Designing an antibody Fv against a DUF317 domain-containing protein

The site on this DUF317 domain-containing protein posed a mixed chemical problem, with acidic side chains lying beside hydrophobic ones across a helix, strands and loops. A binder had to cover the nonpolar surface while replacing the hydrogen bonds that carboxylates give up on leaving water. All structures and outcomes here were computed, and none was measured.

Target sequence: MDTVPAEAPQPVVGPHTRVTVPVWLAGACDTRPVFDAVDAWEVLDDTPGHVVVEHPDRGVRVAFLPERPGGYRPDAVWEVTAYADPDDERHLWKAVFGAATPPEAVAAFIAAATDPAGAVRHPDELPHRTRR

Starting Fv: VH: QVQLVQSGAEVKKPGASVKVSCKASGYTFTSYAMHWVRQAPGQGLEWIGKIIPSSGVTHFNQKFEDRATLTVDRSTSTVYMELSSLRSEDTAVYYCAKSQNYALAYWGQGTTVTVSS VL: DIQMTQSPSSLSASVGDRVTITCRTSGNDYIFLAWYQQKPGKAPKLLIYNVDSLADAVPSRFSGSGSGTDYTLTISSLQPEDFATYYCQHYSRNTVTFGGGTKVEIK

Numbering is sequential along each chain; binder residues are marked VH or VL, and unmarked residues belong to the target. In the starting model, VH CDR-H3 lay against Phe35, Asp36 and Asp39, while VL CDR-L3 met Glu42, Val43 and Asp46. Each candidate was compared with the parent sequence, the best design at that point.

VH Ser99Thr was predicted to weaken binding. Both side chains hydrogen-bonded to Asp39 from CDR-H3, so the contacts did not explain the loss. Threonine's extra methyl may have been awkward to accommodate in the loop.

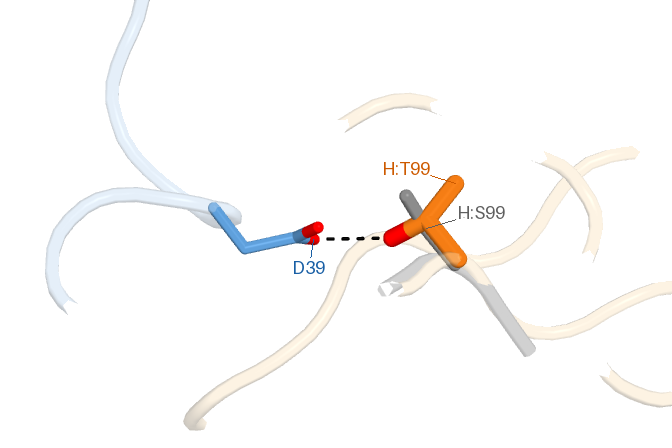
VH Ser99Thr beside Asp39, with the old side chain in gray, the new one in orange and the target in blue. Only one of the repeated predictions is pictured each time, with dashes for its possible hydrogen bonds; only those that persist from model to model count as bonds in the text.

VH Ile52Arg + VH Tyr102Arg + VL Asp29Asn + VL Tyr30Lys was predicted to weaken binding greatly, and the Fv could not be placed reliably. In the parent sequence, VH Ile52 had rested on Ala40, VH Tyr102 on Phe35, Asp39 and Val43, and VL Tyr30 on Asp46, Val51 and Phe64. Positive charge probably could not repay the lost packing, even on an acidic target, though no mutation was isolated.

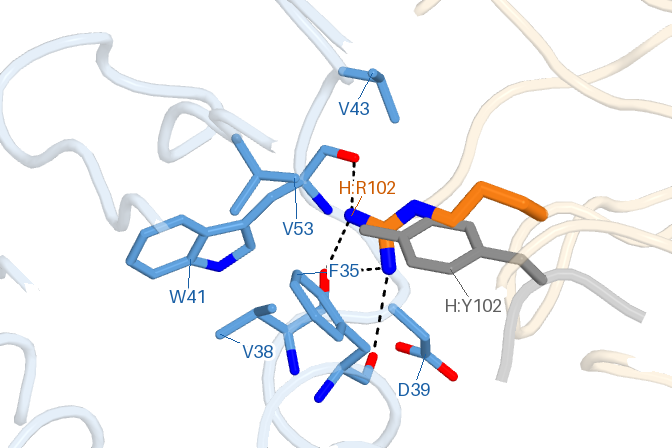
VH Tyr102Arg with Phe35, Val38, Asp39 and Val43.

VL Asn94Phe also brought a large predicted weakening, with no dependable pose. This CDR-L3 asparagine had hydrogen-bonded to Glu42 and the backbone of Val43. A phenyl ring can make neither bond and needs more room, either of which could explain the result.

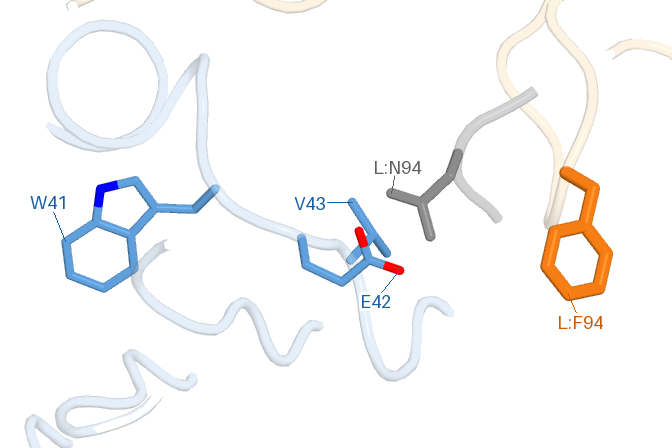
VL Asn94Phe laid onto the parent pose near Trp41, Glu42 and Val43.

VH Tyr32Lys + VL Tyr49Phe + VL Ser92Ala + VL Asn94Tyr was predicted to weaken binding sharply, again leaving the pose unresolved. The first three mutations removed hydroxyls from residues that had hydrogen-bonded to Asp36, Arg32 and Asp46, respectively. The ring at VL position 94 might have been enough alone, judging by the preceding candidate.

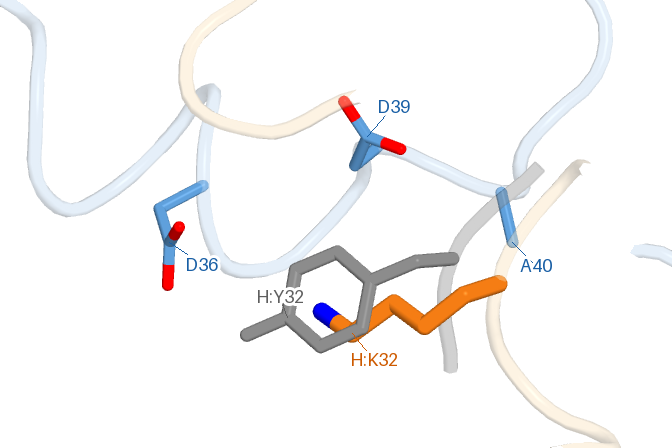
VH Tyr32Lys laid onto the parent pose near Asp36, Asp39 and Ala40.

VH Tyr102Phe was predicted to strengthen binding and was carried forward. This CDR-H3 residue exchanged a hydrogen bond to the Val38 backbone for packing against Val38, while retaining its other packing and its own backbone bond to Asp39. Elsewhere, VL Phe32 reached Val51, VL Tyr91 met Val43, and VL Asp56 formed a salt bridge with Arg32. Burying the hydroxyl in this largely nonpolar spot may have cost more than its bond returned.

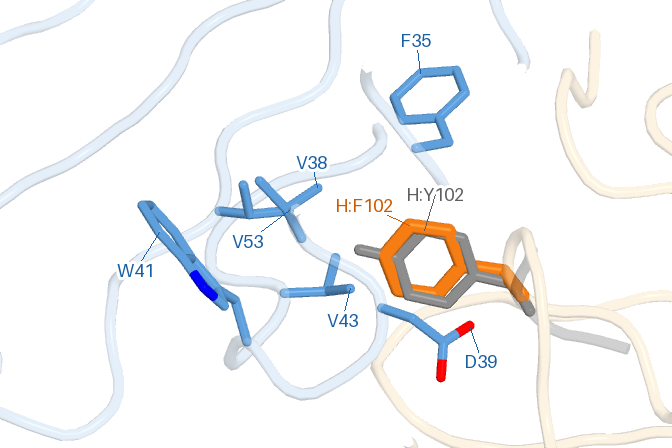
VH Tyr102Phe among Phe35, Val38, Asp39, Trp41, Val43 and Val53.

VL Ile31Leu left predicted binding about the same and was not kept. Isoleucine had only grazed Val51 from CDR-L1, whereas leucine lay against Phe35. A salt bridge formed between VL Arg93 and Asp46 as the one between VL Asp56 and Arg32 disappeared, so the changes may have cancelled.

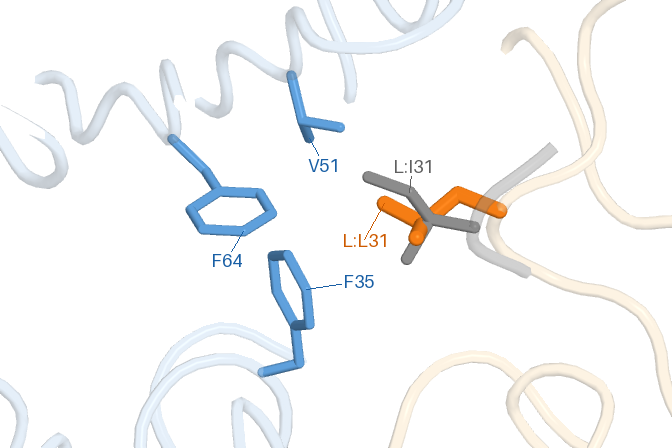
VL Ile31Leu with Phe35, Val51 and Phe64.

With VH Ser99Asn, binding was predicted to weaken. Asparagine retained the hydrogen bond to Asp39 and added packing there, and VH Asn101 gained a bond to Asp36. However, VH Tyr32 lost its bond to Asp36, VH Gln100 its backbone bond to Asp39, and VH Asn101 its contact with Phe35. Together with the threonine result, this suggested that the position had little room for anything larger than serine.

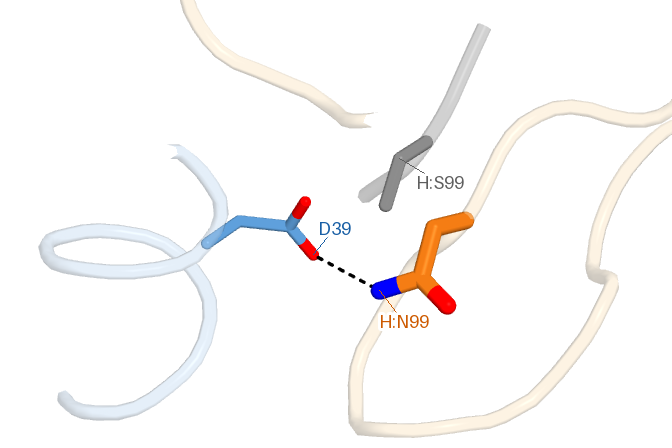
VH Ser99Asn beside Asp39.

VH Thr30Ser made no appreciable difference to predicted binding and was set aside. Either residue merely brushed Ala40 from CDR-H1, so the methyl group probably contributed little to the interface.

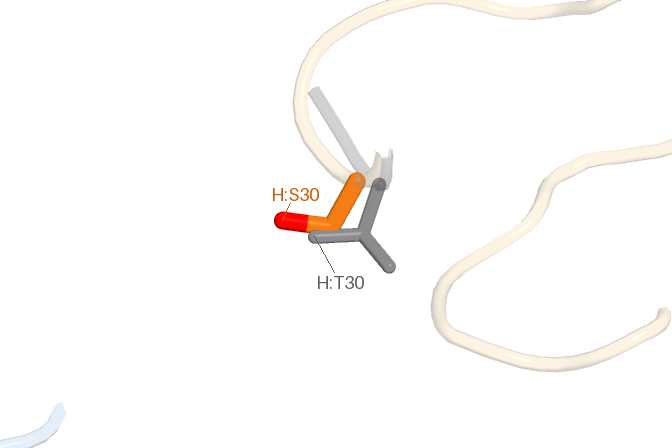
VH Thr30Ser, with no target residue near enough to draw.

VL Ser92Met was likewise predicted to be roughly neutral, and the parent sequence stayed. A hydrogen bond from CDR-L3 to Asp46 gave way to packing against the same residue. That bond thus appeared replaceable, and the position seemed to have space for a longer side chain.

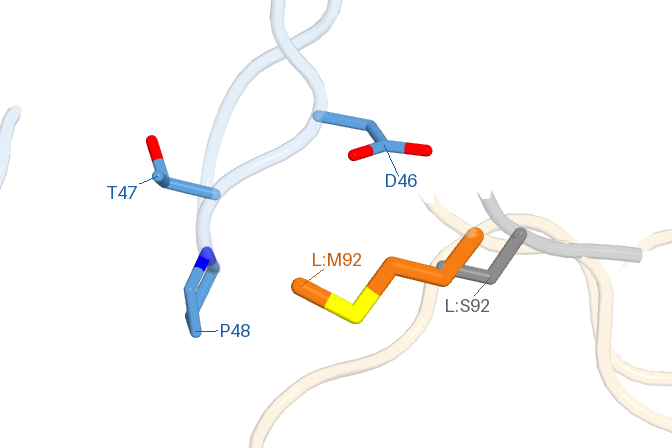
VL Ser92Met with Asp46, Thr47 and Pro48.

VH Ile52Tyr + VH Gln100His + VH Phe102Trp + VL Asn28Trp was predicted to weaken binding severely, and no trustworthy pose emerged. Bulkier rings replaced residues that had touched Ala40, Asp36, the patch around Phe35, and Pro48, respectively. Crowding was a plausible cause, particularly at VH position 102, but the individual effects could not be separated.

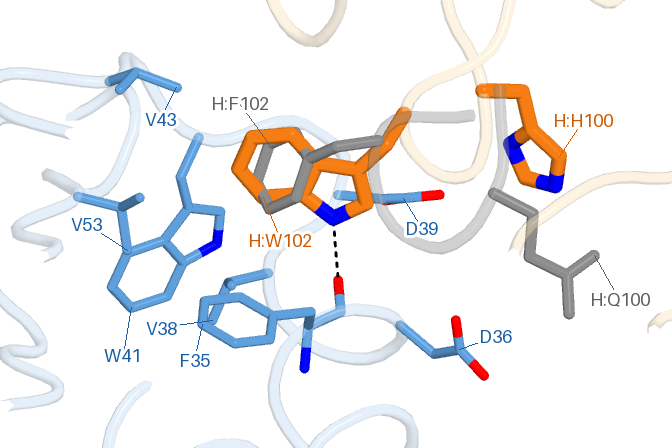
VH Phe102Trp + VH Gln100His with Phe35, Asp36, Val38, Asp39 and Val43.

VH Val57Ile + VL Ser53Asn + VL Tyr91His + VL Thr95Leu was predicted to strengthen binding and became the parent sequence. The direct changes were small: VH Ile57 skimmed Pro56 as well as Glu42, VL His91 lay against Val43 as tyrosine had, and VL positions 53 and 95 still made no consistent target contact. Elsewhere, VH His59 gained packing against Glu42, and VL Ile31 against Val51. The loops may have settled more favorably, but no single mutation could be credited.

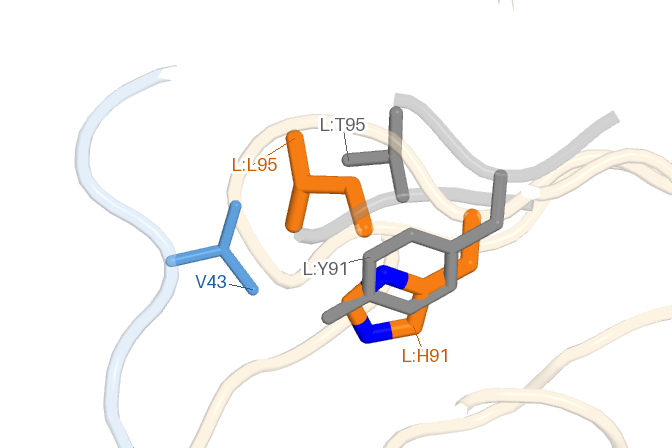
VL Tyr91His + VL Thr95Leu with Val43.

For VH Ile57Val + VH Phe102His + VL His91Tyr + VL Leu95Thr, the prediction was much weaker binding. Three mutations reversed changes just adopted, and VH His59 lost its packing against Glu42. VH His102 kept the backbone bond to Asp39 but none of phenylalanine's packing. The smaller, more polar ring probably suited the hydrophobic patch poorly, although the reversions may have contributed.

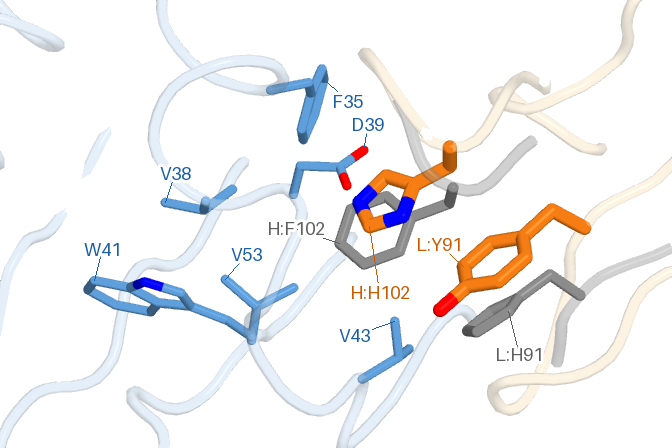
VH Phe102His + VL His91Tyr with Phe35, Val38, Asp39 and Val43.

VH Tyr32Lys + VH Ser54Thr + VH Phe102Tyr + VL Ile31Pro was predicted to weaken binding greatly, and the Fv adopted a different pose. VH Lys32 paired with Asp46, whereas tyrosine had bonded to Asp36, and VH Thr54 lacked serine's faint contact with Pro56. VH Tyr102 lay against His50, and VL Pro31 met Pro69 and Tyr72, whereas isoleucine had covered Phe35, Val51 and Phe64. Altering several anchoring residues together probably undermined the original arrangement, and the new salt bridge did not appear to compensate.

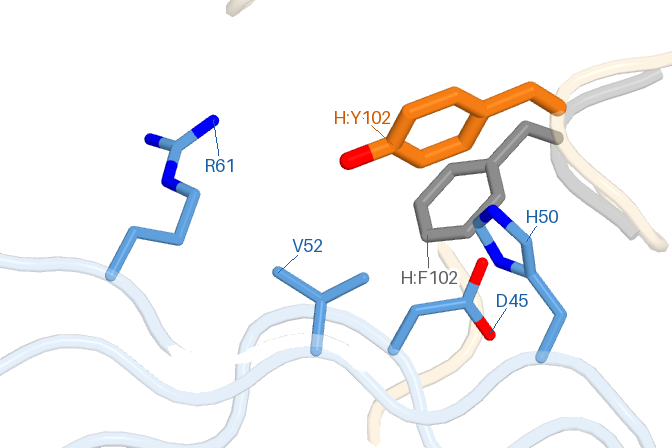
VH Phe102Tyr near Asp45, His50, Val52 and Arg61, with the parent Fv laid onto the candidate's pose.

A large predicted weakening followed VH Ser99Asp + VL Asp29Tyr + VL Phe32Leu + VL Asn94Arg, and the complex could not be modelled with confidence. In the parent pose, VH Asp99 would have faced the like charge of Asp39. VL Arg94 offered a complementary charge to Glu42, but replaced a short amide that also bonded to the Val43 backbone. Either could have mattered, as could disturbing the CDR-L1 packing around Pro48 and Phe35.

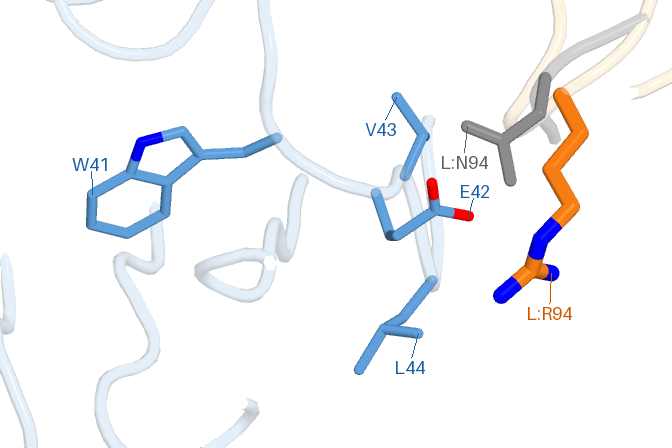
VL Asn94Arg laid onto the parent pose near Trp41, Glu42, Val43 and Leu44.

VL Phe32Tyr was predicted to weaken binding sharply. This CDR-L1 phenylalanine had nestled against Phe35, Asp46 and Val51, but tyrosine held no lasting target contact, and VL His91 lost its packing against Val43. The added hydroxyl probably found too little space, or no suitable partner, in that partly hydrophobic setting.

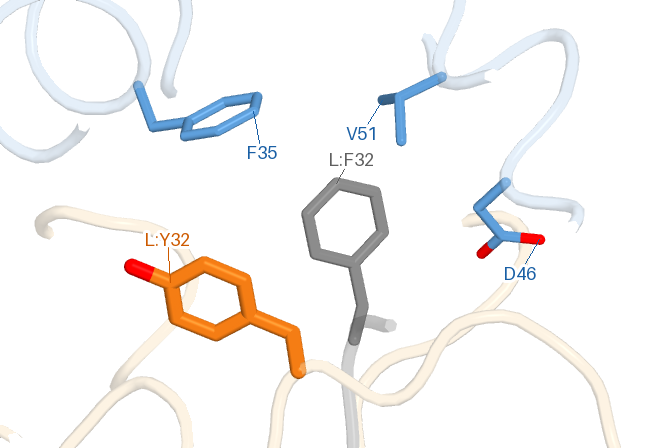
VL Phe32Tyr with Phe35, Asp46 and Val51.

With VL Asn94Val, predicted binding was far weaker. Valine touched Glu42 but lost the hydrogen bonds to Glu42 and the Val43 backbone. VH His59 and VL His91 also lost packing, and VL Arg93 gave up its salt bridge with Asp45 while gaining a bond to the Leu44 backbone. Since a small nonpolar residue fared badly, as phenylalanine had, the missing amide was a likelier explanation than bulk alone.

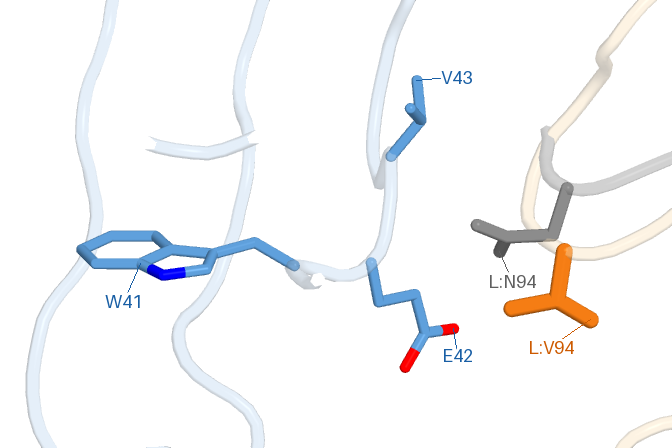
VL Asn94Val with Trp41, Glu42 and Val43.

The best design overall carried VH Val57Ile + VH Tyr102Phe + VL Ser53Asn + VL Tyr91His + VL Thr95Leu. It was predicted to bind far more strongly than the starting Fv, with moderate confidence in the modelled interface.

Final Fv: VH: QVQLVQSGAEVKKPGASVKVSCKASGYTFTSYAMHWVRQAPGQGLEWIGKIIPSSGITHFNQKFEDRATLTVDRSTSTVYMELSSLRSEDTAVYYCAKSQNFALAYWGQGTTVTVSS VL: DIQMTQSPSSLSASVGDRVTITCRTSGNDYIFLAWYQQKPGKAPKLLIYNVDNLADAVPSRFSGSGSGTDYTLTISSLQPEDFATYYCQHHSRNLVTFGGGTKVEIK

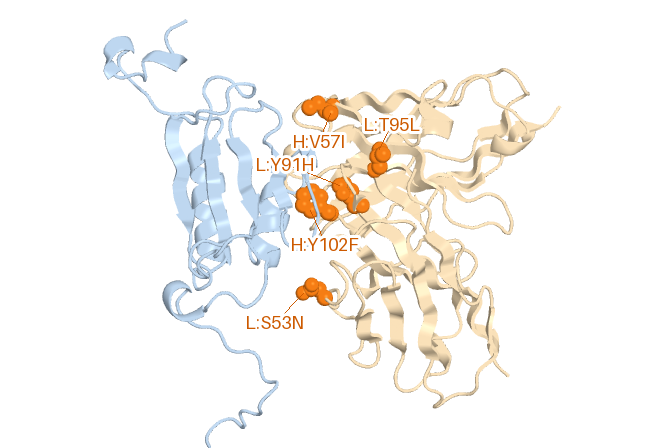
The final complex, with the target in pale blue, the Fv in pale orange and the mutated side chains as orange spheres.

The predictions favored plain aromatic rings on the hydrophobic patch: VH Phe102 against Phe35, Val38 and Val43, and VL Phe32 against Phe35 and Val51, with an aliphatic residue at VL position 31 alongside. At Asp39 and Glu42 they favored compact, neutral hydrogen-bonding residues. VH Ser99 held Asp39 together with nearby backbone groups, and VL Asn94 linked Glu42 and the Val43 backbone. VH Tyr32 and VH Gln100 at Asp36, VL Tyr49 at Arg32, and VL Arg93 at Asp45 and Asp46 added polar contacts, though none was tested alone.

VH position 30 and VL position 92 tolerated the mutations tried singly. The predictions argued against adding a hydroxyl to either phenylalanine, enlarging VH Ser99 or replacing VL Asn94, and against introducing several bulky or positive residues at once, however acidic the target appeared.